# Side-chain changes in a minibinder against a putative quinol monooxygenase

The binder covers a surface where helices meet strands on a putative quinol monooxygenase from Burkholderiales. Hydrophobic side chains line this patch, with polar and charged ones around them. The binder, 78 residues long, reaches it with its first two helices.

Target sequence, possibly one domain of the protein: MILVIARAAIRPGMHRKLRDIAHALQHEHAPHEDGCLQYDTFIDGDTLVILDQWRDQTALDAHLQAPHVVRYAPQIKDCVVDGRIDLQIVHANEVNFLQF

Starting binder: NEKEEGTRFAIEFTVQALMHTSSESIAEDNADSLRDIVRRNPDAREYVLSALDEALEDGELRDFVREAIEDARADLRQ

The two are predicted to dock like this:
Amino acid sequence: MILVIARAAIRPGMHRKLRDIAHALQHEHAPHEDGCLQYDTFIDGDTLVILDQWRDQTALDAHLQAPHVVRYAPQIKDCVVDGRIDLQIVHANEVNFLQF
Amino acid sequence: NEKEEGTRFAIEFTVQALMHTSSESIAEDNADSLRDIVRRNPDAREYVLSALDEALEDGELRDFVREAIEDARADLRQ
């Protein structure tokens, strides 16, 4: 199970465009991606955060090569300072989605 | 074009994951991912080879990472 945390500083004037892209990834595309366990996007002021979880490497690879990601990834890089996206990648043995 | 830029994003993501792992199995998985990217996108082959050549210039690669890169590079040159 693979958790990816992406963080990027949003370029001035790009917040609406980036929010629309993030919304499409989270609500239009991720629910239909096989092996997607989580896809949450957040904008806090000038910071974009994406938390996405994948069952395995095959699911993550399929995501990175999916037509919608191929289309949106360059647009995201254009919306962020220096085109820079900071990544954390966590390989985990167990994840539990719990409520109380 | 958009497709080329998006495929390059996937390549750069995968090369970074490969270079920085402390797990031999994760290194092999990401090297296999690069092989698959080229299989699906033959036009990306030279970009992947160039990225692997650049990665090999890093003097601090773990031995199993360097080996995974060299093996993938050899496979992709065929």

All structures and binding effects here come from computational prediction, and none is measured. Each step changes the binder and is compared with the working design, the best so far. Changes are carried forward only where stated.

## K3H/E12D

With K3H/E12D, the modelled interaction gets stronger. Binder H3 rests against target V70 as the lysine did, and position 12, also in helix 1, has no steady target contact with either acid. The contacts do not explain the gain. Both changes enter the working design.

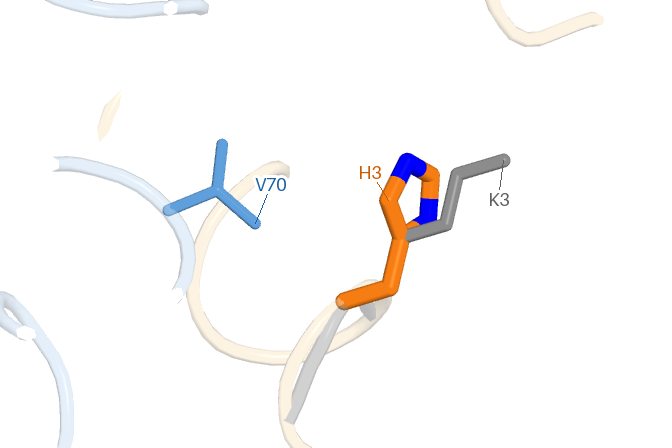
K3H beside target V70, with the old side chain gray, the new one orange and target residues blue. The close-ups each come from a single predicted structure, whose polar contacts are dashed; only those that persist from model to model count as bonds in the text.

## I26D/I37T/R40Y

I26D/I37T/R40Y makes the modelled interaction much weaker. In helix 2, binder D26 and T37 form hydrogen bonds to target H91 and Q65, respectively, where isoleucines had packed. Binder Y40 loses the arginine's faint contact with Q65. The new bonds may not repay the lost hydrophobic surface, though no single change can be blamed.

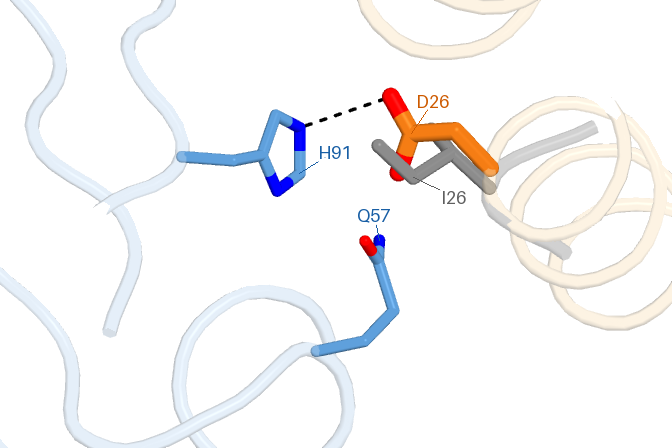
I26D with target Q57 and H91.

## E5M/F9H/N30D

After E5M/F9H/N30D, the modelled interaction is far weaker, and the binder cannot be placed reliably. Previously, binder E5 lay against target P74, binder F9 against target A73, K77 and I85, and binder N30 just reached target Q57. A more polar ring at position 9 is one possible cause.

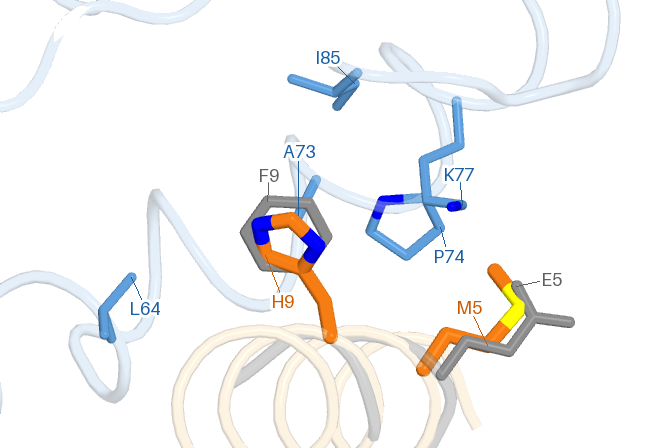
F9H and E5M laid onto the earlier pose, with target L64, A73, P74, K77 and I85.

## E5L/F9H

E5L/F9H weakens the modelled interaction. Binder L5 keeps the contact with target P74. Binder H9 touches target A73, P74 and K77 but no longer I85, suggesting that histidine fills this hydrophobic site less well than phenylalanine. The leucine may also contribute.

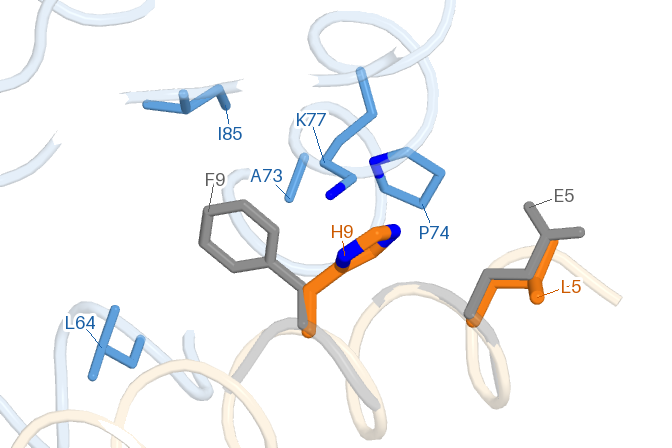
F9H and E5L near target L64, A73, P74, K77 and I85.

## F9W/T14M/N41S

The modelled interaction gets much weaker with F9W/T14M/N41S. Binder W9 keeps the phenylalanine's partners, position 14 trades a faint contact with target L64 for packing against D61, and loop position 41 loses its light touch on target Q65. Helix 2 even gains contacts with target Q57 and Q65. Tryptophan may be too bulky, but the contacts give no clear explanation.

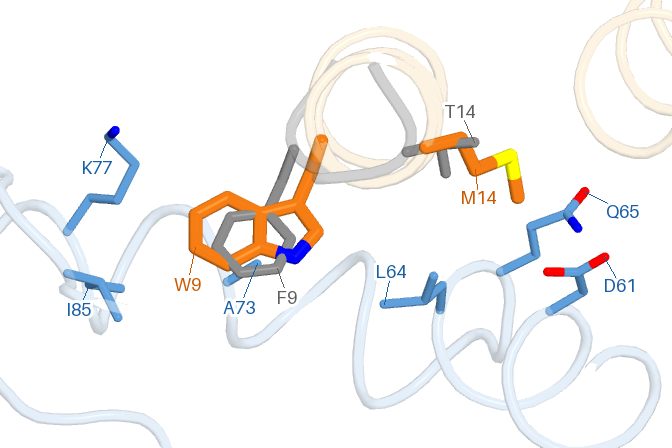
F9W and T14M among target D61, L64, Q65, A73, K77 and I85.

## G6N

G6N alone leaves the modelled interaction far weaker. The binder's glycine lay close to target V70 and P74. Asparagine presses against V70 and the interface shifts: binder F9 leaves target K77 and I85 for L64 and V69, and binder E5 loses target P74. Helix 1 probably needs the space that glycine leaves.

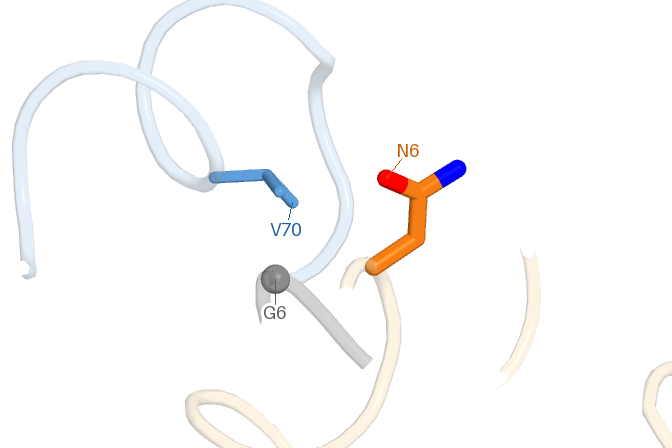
G6N beside target V70, with the old binder laid onto the new pose.

## A10E/F13V/S33L

A10E/F13V/S33L greatly weakens the modelled interaction, and no trustworthy pose emerges. Binder A10 had packed against target L64, binder F13 against target V4, L60, L64, L87 and I89, and binder S33 had hydrogen-bonded to target D61. Adding charge beside a leucine, shrinking a central ring and removing a hydroxyl could each be costly.

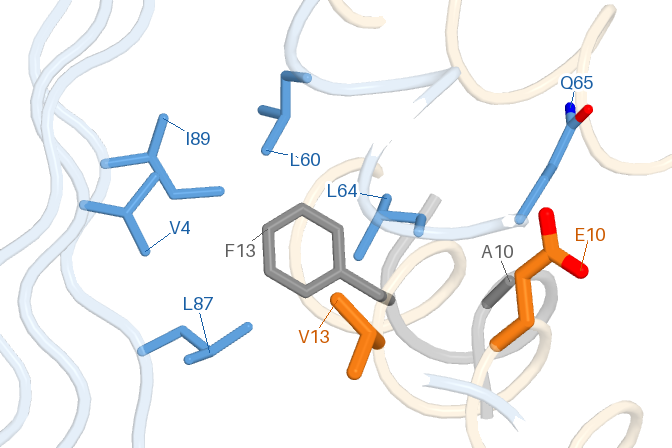
F13V and A10E with target V4, L60, L64, Q65, L87 and I89.

## I37A

With I37A, the modelled interaction gets weaker. Alanine no longer reaches target Q65, and a new hydrogen bond from binder R40 to Q65 does not compensate. Even a polar residue like glutamine offers methylene groups for packing, which the isoleucine appears to use.

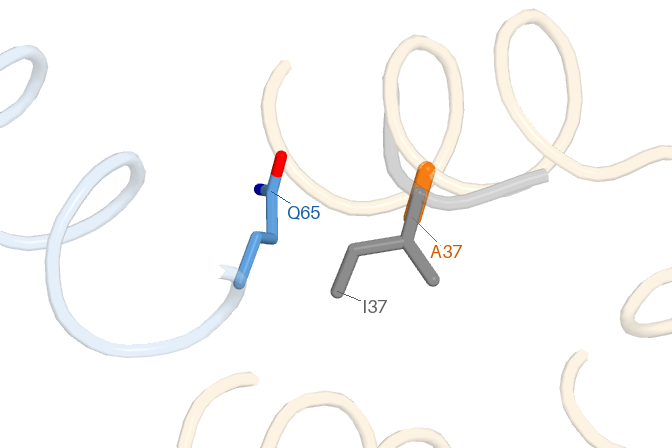
I37A next to target Q65.

## E2A/E5R/G6A

E2A/E5R/G6A yields a much weaker modelled interaction and an uncertain placement. All three positions lay near target P74, with binder E2 also skimming target V70 and R71. Given the G6N result, even a methyl at position 6 may crowd the target, but this step cannot isolate that effect.

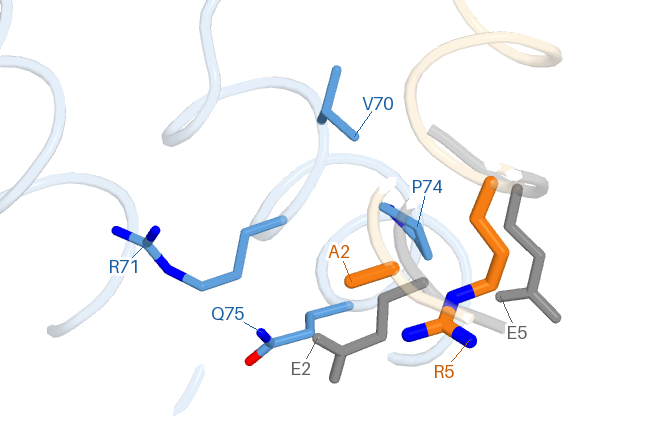
E5R and E2A laid onto the earlier pose, near target V70, R71, P74 and Q75.

## G6N/F13S/I26L

The modelled interaction again becomes far weaker with G6N/F13S/I26L, and the pose is unreliable. G6N was already costly alone. Serine also removes the binder's ring from the hydrophobic patch around target L60 and L87, while leucine reshapes the side chain that met target H91. Their separate effects are unknown.

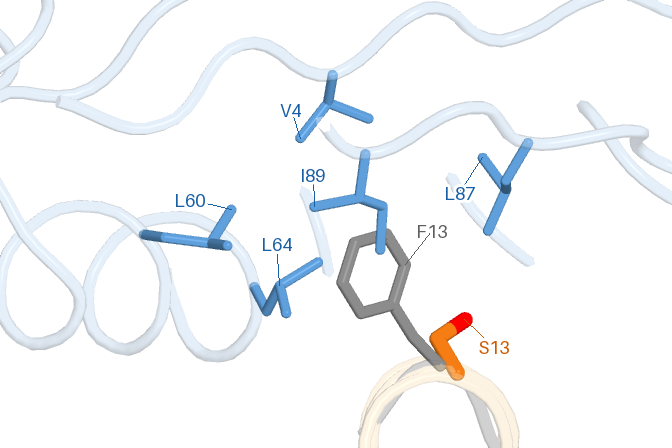
F13S laid onto the earlier pose, with target V4, L60, L64, L87 and I89.

## E5F

E5F makes the modelled interaction weaker. The ring packs against target P74 as glutamate did, while binder F9 loses target K77. Aromatic rings often pair well with proline, but here the bulk may disturb neighboring packing.

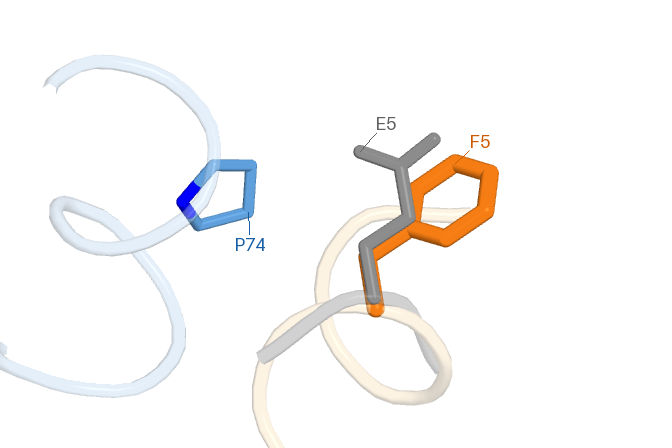
E5F against target P74.

## E5A/F9I/F13V

Under E5A/F9I/F13V, the modelled interaction weakens sharply. Binder A5 still meets target P74, but binder I9 gains P74 while losing I85. Binder V13 retains only target L87 from the phenylalanine's broad patch. Hydrophobic character seems insufficient without the reach of the rings.

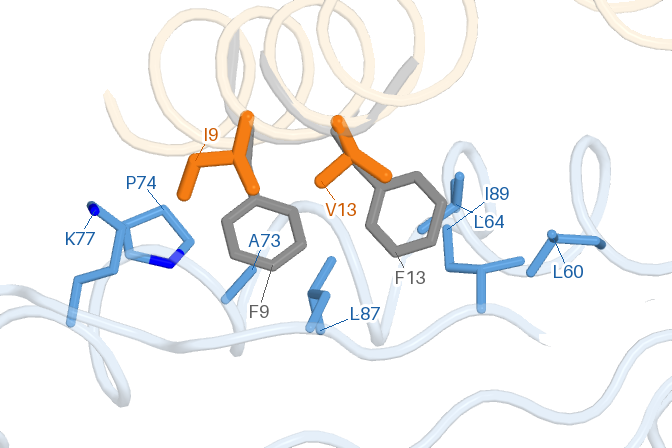
F9I and F13V among target L60, L64, A73, P74, K77, L87 and I89.

## N30Y

N30Y leaves the modelled interaction about the same. Where asparagine only grazed target Q57, tyrosine packs against Q57 and H91 and hydrogen-bonds to H91. Binder D29 also reaches Q57. These extra contacts bring no clear predicted benefit, and the working design keeps N30.

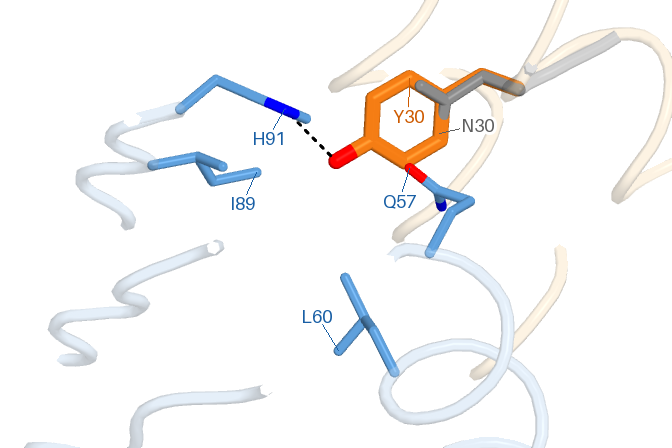
N30Y with target Q57, L60, I89 and H91.

## E5R

With E5R on its own, the modelled interaction gets stronger. Arginine preserves the packing against target P74, adds a hydrogen bond to that residue's backbone and forms a salt bridge with target D78. Binder E2 also settles against target R71. A long, positive side chain plausibly suits this acidic neighbor better than glutamate does. The loss with E2A/E5R/G6A therefore probably involved the alanines. R5 joins the working design.

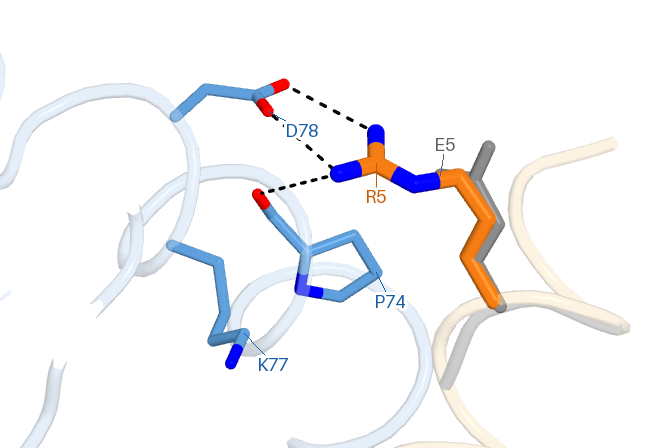
E5R near target P74, K77 and D78.

## T7H/I26L

T7H/I26L makes the modelled interaction much weaker. Binder position 7 still only brushes target V70, and binder L26 still packs against target H91. Elsewhere, binder E2 loses target R71 and binder F9 loses target I85. Either change might have shifted the fit.

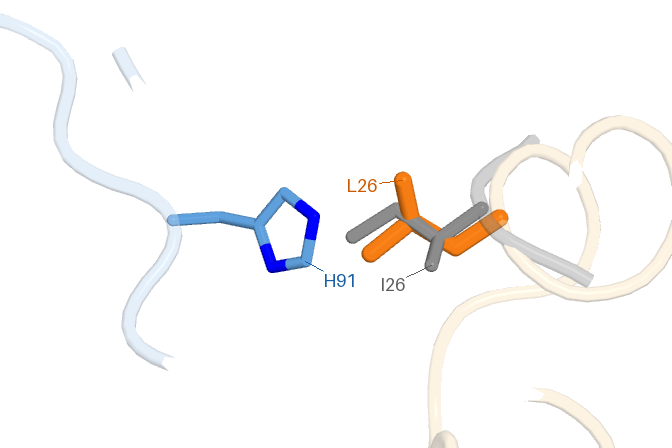
I26L beside target H91.

## R5N

The modelled interaction weakens with R5N. Asparagine still touches target P74, but the backbone hydrogen bond and the salt bridge to target D78 disappear. This supports the inference that arginine helps through its length and charge.

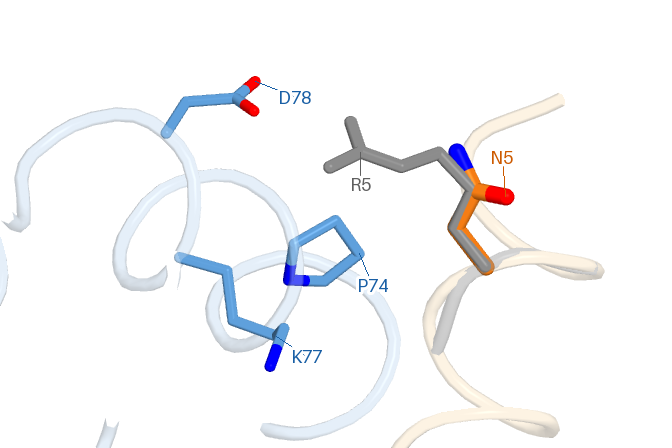
R5N with target P74, K77 and D78.

## A17V/R40Q

A17V/R40Q leaves the modelled interaction essentially unchanged. Valine turns a marginal contact with target I89 into packing, binder Q40 stays as loosely engaged with target Q65 as arginine was, and binder D29 reaches target Q57. The pair seems tolerated but is not kept.

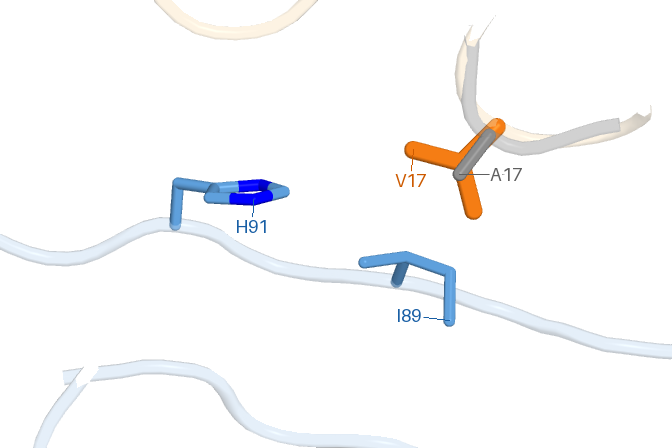
A17V near target I89 and H91.

## T7I/I11V/R40N

With T7I/I11V/R40N, the modelled interaction gets stronger. Binder I7 only skims target V70, as threonine did, and position 11 remains without a steady target contact. Binder N40 now hydrogen-bonds to target Q65, a natural pairing of amides. That bond may help, but the helix 1 changes could also matter. All three are kept.

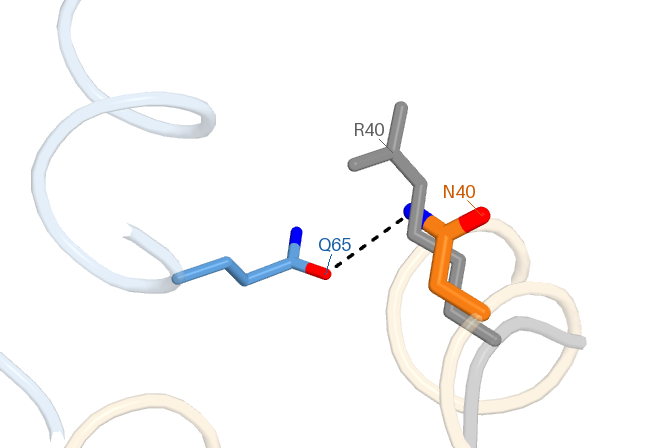
R40N beside target Q65.

## The resulting design

The best design overall carries K3H/E5R/T7I/I11V/E12D/R40N, and its modelled interaction is much stronger than at the start, with a confidently predicted interface.

Final binder: NEHERGIRFAVDFTVQALMHTSSESIAEDNADSLRDIVRNNPDAREYVLSALDEALEDGELRDFVREAIEDARADLRQ

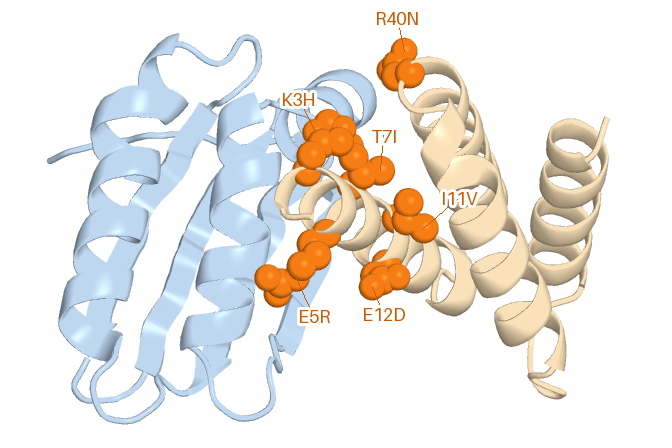
The final complex, with the target pale blue, the binder pale orange and side chains that differ from the start shown as orange spheres.

## What this target wants from a binder

The predictions favor a hydrophobic center on helix 1. Binder F13 spans target V4, L60, L64, L87 and I89, binder F9 covers target A73, K77 and I85, and binder A10 sits against target L64. Every variant replacing either phenylalanine fares worse, although each includes other changes. Nearby, the models prefer glycine at binder position 6 and arginine at position 5, where it reaches target P74 and D78. Binder H3 and E2 meet target V70 and Q75, respectively.

On helix 2, the predictions favor isoleucine at position 37 against target Q65 and, less certainly, at position 26 against target H91. Small polar side chains complete the edge: binder S33 hydrogen-bonds to target D61, and binder N40 and N41 to target Q65. Binder D36 remains near the like-charged target D61, a possible repulsion that no step tests.

The predictions argue against adding bulk at position 6, shrinking the rings at 9 and 13, trimming position 37, or giving up the arginine at 5. Extra contacts around positions 17 and 30 offer no clear modelled gain.